# Fitting a nanobody to an N-acetyltransferase

This site on an N-acetyltransferase from Candidatus Methanosuratincola mixes greasy side chains with charged ones and exposed backbone. A binder has to cover the nonpolar surface while compensating any polar group that it cuts off from water. Here the binder is a 117-residue nanobody. All structures and binding effects below are computed, not measured.

Target sequence: MEVVNTGKAFTIRLSPRSSAELAYHTEMDLIFLDSTYVPKKFRGKGVGSRLVEAAISHAKENGLRVVPVCPFAAEYFKKHPEHNGMLAQ

Starting nanobody: QVQLAESGGGLVQPGGSLRLSCSASGGIDSFLVVGWYRQAPGKQRELVASIIWAGPDLTNYADSVKGRFTISRDNVEKRVYLEMNNLKPEDTAVYYCNAYRYGDSYWGQGTQVTVSS

Predicted structure:
């Protein structure tokens, strides 16, 4: 499934009536991963991880460092220490 | 372990004002970013305002609160404030303080803000 960047969120259309979203904002050279929503029946299927991975790719392309504000994003970085170089200090 | 504490919530009439306060064990000034989030019943938690300690303070606001809310910090009292003016019923929510440093994000327990006549 394709991840779409709206300028305020990374989104995945899961069905005609369901989408997942990672809301973000940027300030200076930082991207803030503010909130993650995955509909209940699509949880546990890697949808949230795909959203965070899209945000990491976006950050790399744009010279941004990541602030994982939402708990899901924070947990993702803990489970994937290979991405620690992307974190804001 | 870091503990965040919010205060200043309550019941207020439309057009009223409240000031929320956030403190942290060990000092809120040890964090790179402090933010206020809110969650209304049945809705997702959303960013309200954030402040970045990057030498000069840099602030960011949700469009729905610009011009009405002000985030600030007090280095003497070691607190971060959210000054909320011209409150509307749609501002009714639980407000959470969030703080980030060194790859870790911390949340408070929340304080209820209710705007009702």

Numbering runs sequentially along each chain rather than by an antibody scheme. Every swap is made in the current lead, the best nanobody so far, whose variable loops are CDR1, CDR2 and CDR3.

## L to Y at position 32

Problem: Does L to Y at position 32 make the nanobody a weaker predicted binder?

Solution: Yes, much weaker. In CDR1, L32 only grazes target A88 and Q89, and the tyrosine variant has no reliable placement on the target. So light a contact does not explain the loss.

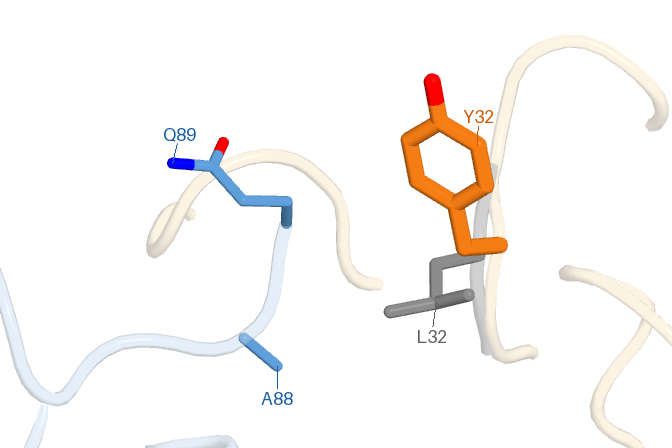
L to Y at position 32 is overlaid on the earlier pose, with the old side chain gray, the new one orange, and target A88 and Q89 blue. Only one of the repeated predictions is pictured each time, with dashes for its possible hydrogen bonds; some don't hold up in repeat predictions, and the text doesn't count them.

## L to T at position 32

Problem: Is predicted binding diminished by L to T at position 32?

Solution: Yes, greatly. Small, polar threonine also leaves the binding geometry uncertain. Leucine may help shape CDR1 beside target A88 and Q89 in a way that neither replacement can.

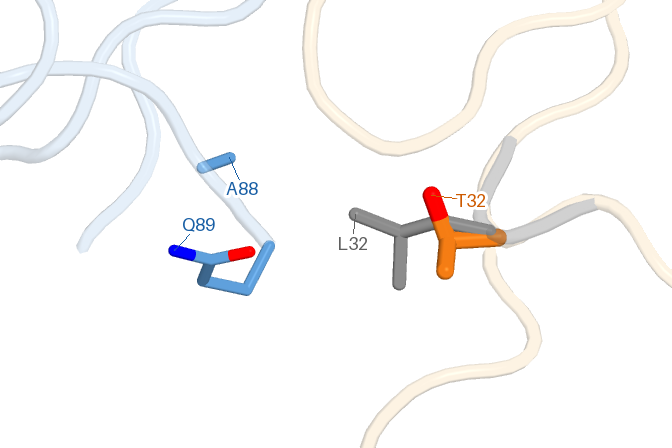
L to T at position 32 is overlaid on the earlier pose beside target A88 and Q89.

## N to V at position 98, S to K at position 105

Problem: A quick check on N to V at position 98 with S to K at position 105: gain, loss, or wash?

Solution: A large predicted loss. In CDR3, N98 brushes target V69 and S105 hydrogen-bonds to its backbone. The variant cannot be placed with confidence. Long, charged lysine may fit poorly here, but neither swap can be blamed alone.

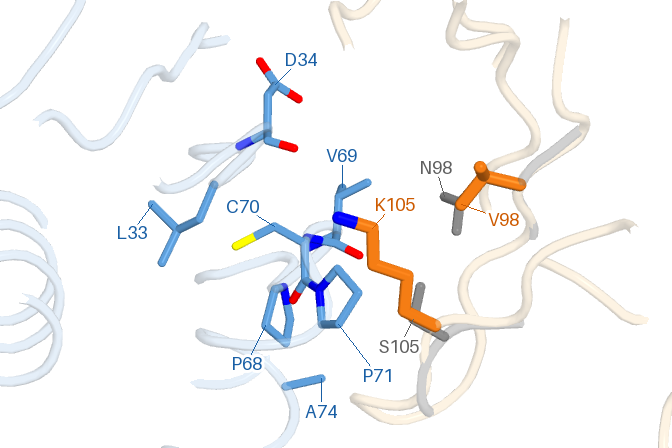
N to V at position 98 and S to K at position 105 are overlaid on the earlier pose near target D34, P68, V69 and P71.

## S to A at position 105

Problem: With S to A at position 105, is predicted binding increased, decreased, or unchanged?

Solution: Sharply decreased. Alanine lacks the hydroxyl of S105, and no dependable complex emerges. Since little else changes, the hydrogen bond to the backbone of target V69 probably matters.

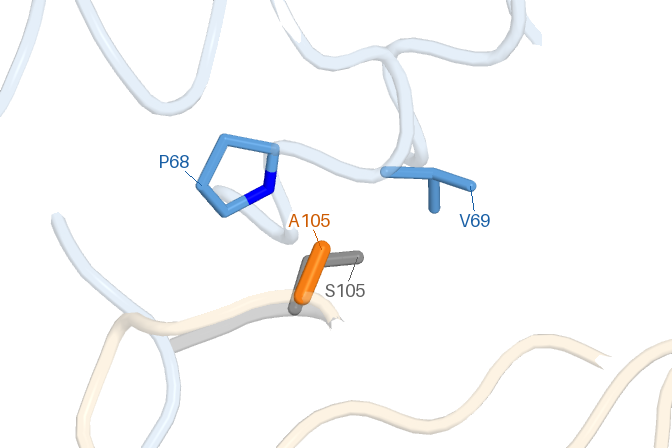
S to A at position 105 is overlaid on the earlier pose beside target P68 and V69.

## Y to H at position 100

Problem: What happens to binding with Y to H at position 100?

Solution: It is predicted to fall steeply. In CDR3, Y100 lies against target V67, P68 and A88 and hydrogen-bonds to the A88 backbone. Shorter, more polar histidine may be unable to do both jobs, though its own contacts are uncertain.

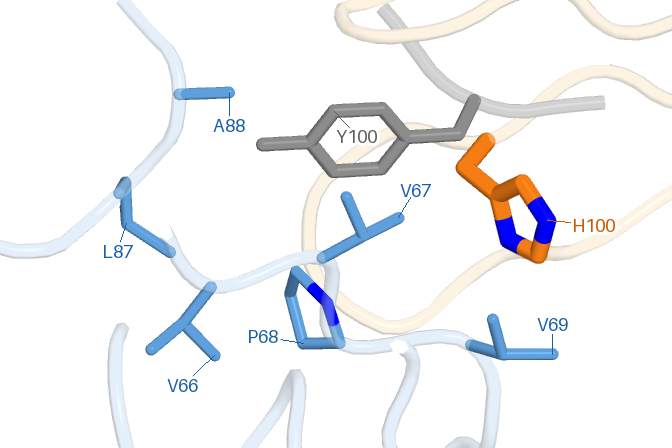
Y to H at position 100 is shown with target V67, P68 and A88.

## Y to V at position 100

Problem: Does Y to V at position 100 weaken predicted binding?

Solution: Yes, it does, and the starting design is still the current lead. The variant has no trustworthy bound arrangement. Valine is nonpolar, but it probably cannot span target V67, P68 and A88, and it has no hydroxyl to offer.

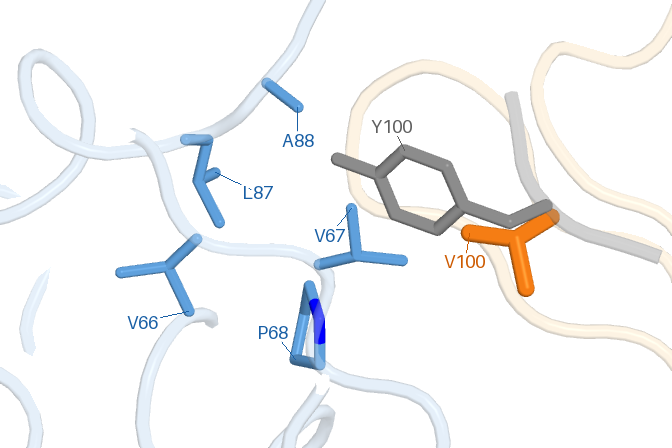
Y to V at position 100 is overlaid on the earlier pose near target V67, P68 and A88.

## G to R at position 55, Y to W at position 102

Problem: Is predicted binding diminished by G to R at position 55 with Y to W at position 102?

Solution: No, it is enhanced, and this variant becomes the current lead. Neither old residue holds a steady contact, nor does R55 in CDR2, but the larger ring of W102 in CDR3 reaches target Q89.

Elsewhere, binder S50 gains a hydrogen bond to target H25, and binder N60 gains one to the backbone of target T26. Binder I52 leaves target E27 and F32, and binder W107 leaves target P71. The benefit cannot be assigned to either swap.

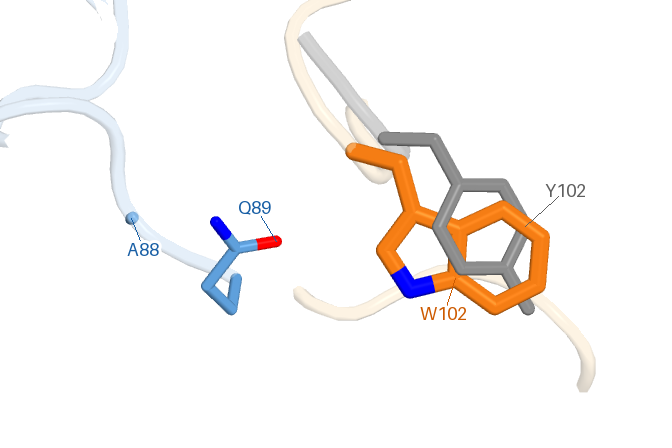
Y to W at position 102 is shown with target A88 and Q89.

## G to L at position 103

Problem: Is G to L at position 103 a gain, a loss, or a wash?

Solution: A predicted loss. In CDR3, G103 skims target P68, L87 and A88, whereas leucine settles against L87. Binder L32 also gains packing with target A88 and Q89, but binder N60 loses its bond to target T26. Glycine's backbone freedom may be worth more than the added contact.

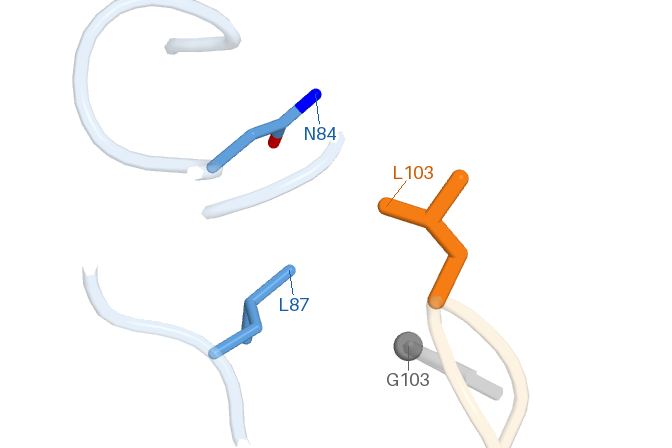
G to L at position 103 is shown with target N84 and L87.

## S to R at position 50, Y to F at position 100

Problem: Do S to R at position 50 and Y to F at position 100 leave predicted binding increased, decreased, or unchanged?

Solution: Greatly decreased. Position 50 in CDR2 trades its hydrogen bond to target H25 for contact with target F32 and a salt bridge to target D34. Binder F100 keeps the ring contacts but loses the bond to target A88. Binder Y37 no longer rests on target D34, and binder N60 loses its bond to target T26. The new salt bridge apparently cannot repay these losses, and either swap may be responsible.

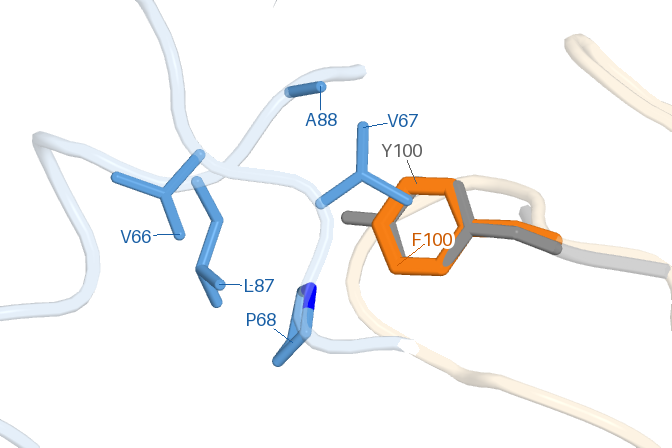
Y to F at position 100 is shown with target V67, P68 and A88.

## A to G at position 54

Problem: What happens to binding with A to G at position 54?

Solution: It is expected to go down. Neither residue steadily touches the target, so glycine may act by loosening CDR2. Binder I52 regains target E27 and F32, but binder S50 loses its bond to target H25. Binder N60 now hydrogen-bonds to that histidine instead of packing against it, and loses its bond to target T26.

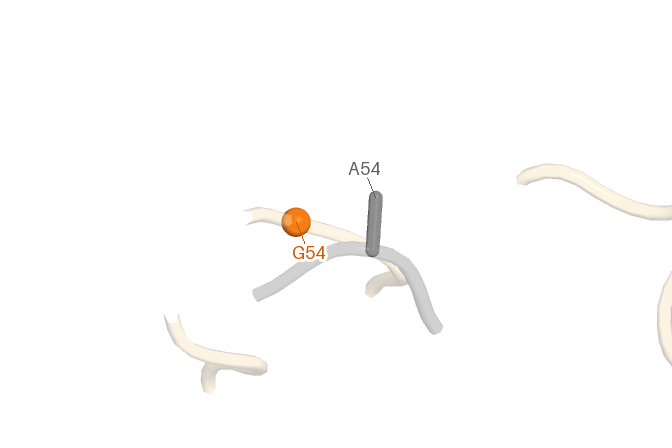
A to G at position 54 is shown, with no target residue close enough to draw.

## I to Y at position 52, A to G at position 54

Problem: Do I to Y at position 52 and A to G at position 54 make a weaker predicted binder?

Solution: No, predicted binding is about the same, and the current lead stays. In CDR2, I52 only brushes target E27, M28 and L30, while Y52 rests against E27 and L30 and bonds to the E27 backbone. Binder G54 makes no steady contact.

Binder N60 replaces S50 as the hydrogen-bond partner of target H25 and loses its bond to target T26, while binder W107 gains one to the backbone of target V69. Since the glycine alone is harmful, tyrosine seems to compensate here.

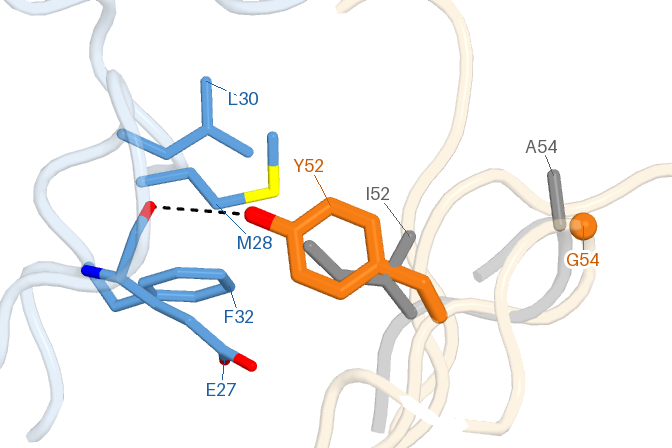
I to Y at position 52 and A to G at position 54 are shown with target E27, M28, L30 and F32.

## R to N at position 101

Problem: Is predicted binding diminished by R to N at position 101?

Solution: Yes, diminished. Neither side chain at this CDR3 position has a lasting target contact. Binder L32 gains packing with target A88, and binder W102 with target L87, so the contacts do not explain the decline.

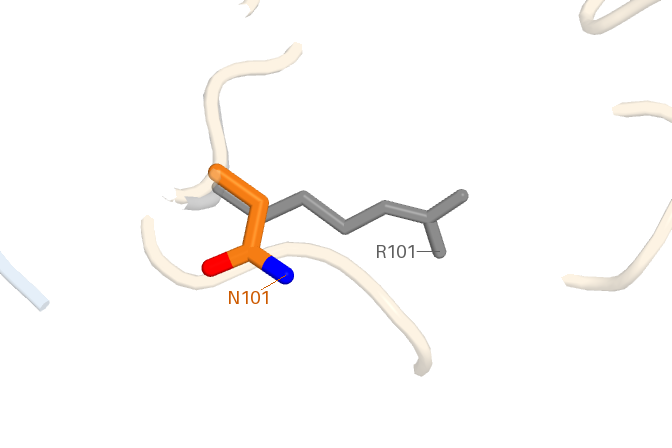
R to N at position 101 is shown, with no target residue near enough to draw.

## T to N at position 59, Y to W at position 100

Problem: A quick check on T to N at position 59 with Y to W at position 100: gain, loss, or wash?

Solution: A large predicted loss. Position 59 in CDR2 grazes target E27 either way. Binder W100 still covers target V67, P68 and A88 but lacks the backbone hydrogen bond, and binder N60 loses its bond to target T26. This fits a need for tyrosine's hydroxyl, although the paired swaps cannot establish it.

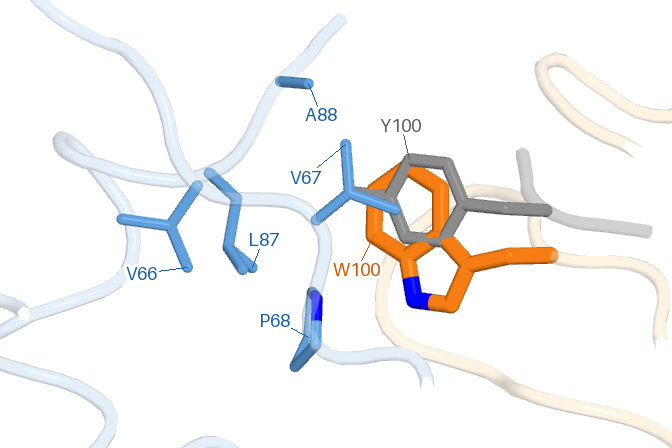
Y to W at position 100 is shown with target V67, P68 and A88.

## Y to K at position 100

Problem: With Y to K at position 100, is predicted binding increased, decreased, or unchanged?

Solution: Strongly decreased. No convincing bound structure emerges. A flexible, charged chain is probably a poor substitute for a flat ring on the nonpolar patch of target V67, P68 and A88.

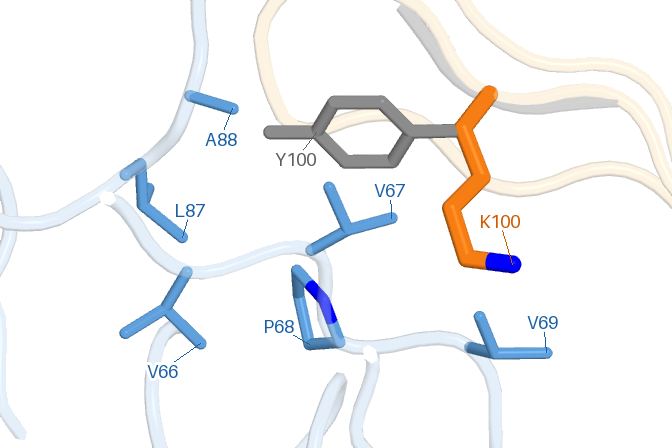
Y to K at position 100 is overlaid on the earlier pose near target V67, P68 and A88.

## W to L at position 53

Problem: What happens to binding with W to L at position 53?

Solution: It is predicted to go up, making this variant the current lead. Neither residue steadily contacts the target, but neighboring binder I52 now packs against target E27 and M28. Removing the bulky ring may let CDR2 seat better.

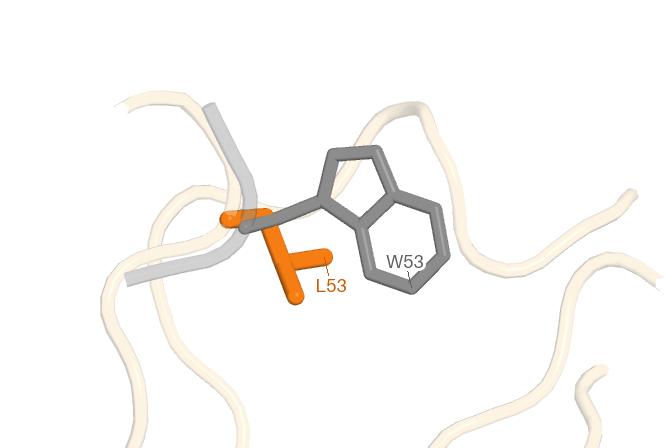
W to L at position 53 is shown, with no target residue close enough to draw.

## L to R at position 58

Problem: Does L to R at position 58 make the nanobody a weaker predicted binder?

Solution: No, a stronger one, which becomes the current lead. In CDR2, L58 lies against target E27 and M28. Arginine keeps that packing and adds a salt bridge to E27, a plausible source of the gain. New packing also joins binder L32 to target A88, binder I52 to target L30, and binder R55 to target M28.

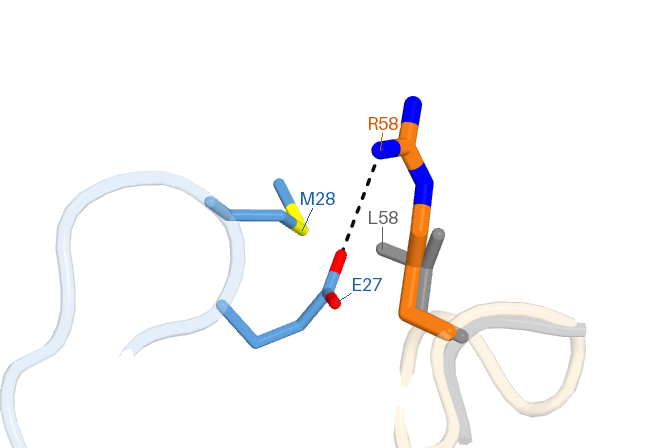
L to R at position 58 is shown with target E27 and M28.

## I to Y at position 52, A to G at position 54, alongside L53 and R58

Problem: Is the current lead's predicted binding diminished by I to Y at position 52 with A to G at position 54?

Solution: Yes, severely. Binder I52 now fits against target E27, M28 and L30, and tyrosine keeps only L30. Position 54 still has no steady contact. Binder S50, R55 and N98 lose their interactions with target H25, M28 and V69, respectively. The once neutral pair may be costly because isoleucine now has a good fit to lose.

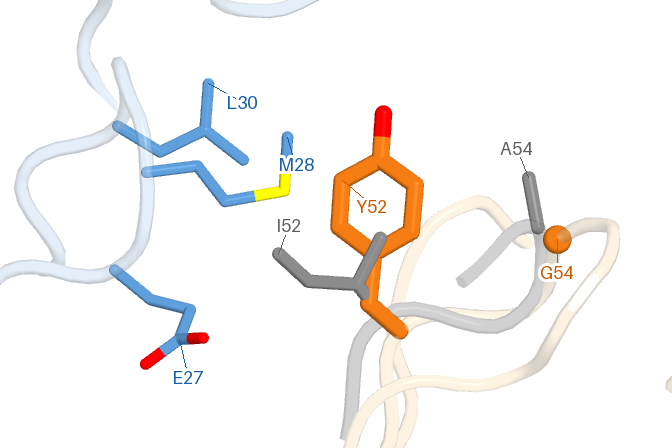
I to Y at position 52 and A to G at position 54 are shown with target E27, M28 and L30.

## I to Y at position 52

Problem: Is I to Y at position 52 by itself a gain, a loss, or a wash?

Solution: A large predicted loss, so the current lead stays. Tyrosine keeps target M28 and L30 but loses E27, while binder L32 and R55 lose their packing with target A88 and M28, respectively. The ring does harm even without the glycine, perhaps by crowding CDR2.

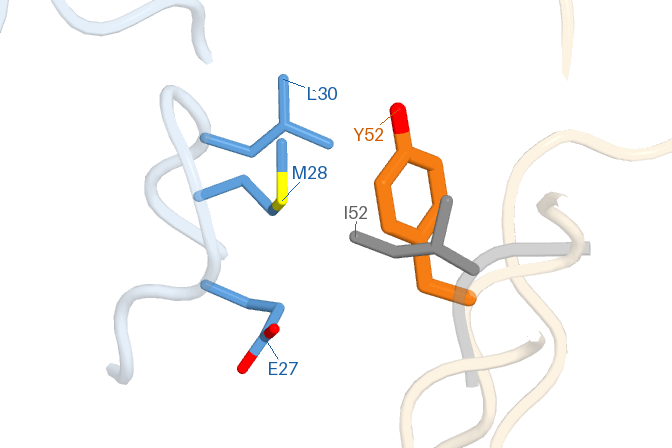
I to Y at position 52 is shown with target E27, M28 and L30.

## What this target wants

The best design carries W to L at position 53, G to R at position 55, L to R at position 58 and Y to W at position 102. It is predicted to bind far better than the start, with a confidently modelled interface.

Final nanobody: QVQLAESGGGLVQPGGSLRLSCSASGGIDSFLVVGWYRQAPGKQRELVASIILARPDRTNYADSVKGRFTISRDNVEKRVYLEMNNLKPEDTAVYYCNAYRWGDSYWGQGTQVTVSS

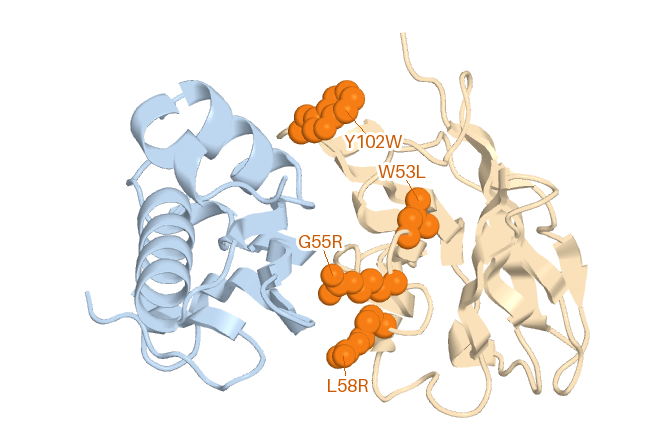
The whole final complex shows the target in pale blue and the binder in pale orange, with side chains that differ from the start as orange spheres.

In CDR3, the predictions favor side chains that hydrogen-bond to the target's backbone: tyrosine at position 100, which also covers target V67, P68 and A88, and serine at position 105 beside target V69. In CDR2, they favor isoleucine at position 52 against target E27, M28 and L30, leucine over tryptophan at 53, and arginine at 58 to pair with target E27. Binder R55 and W102 are supported only as a pair.

Around these, binder V33 meets target F32, binder Y37 bonds to target D34, and binder S50 bonds to target H25. Binder D63 and D104 form salt bridges with target K8 and K78, respectively. None of these positions is tested alone.

The predictions argue against replacing binder L32, Y100, R101, G103 or S105 with the residues tried, against glycine at position 54, and against tyrosine at 52 once L53 and R58 are present. Extra contacts alone do not ensure better predicted binding, and a swap that is tolerated in one lead needs checking again in the next.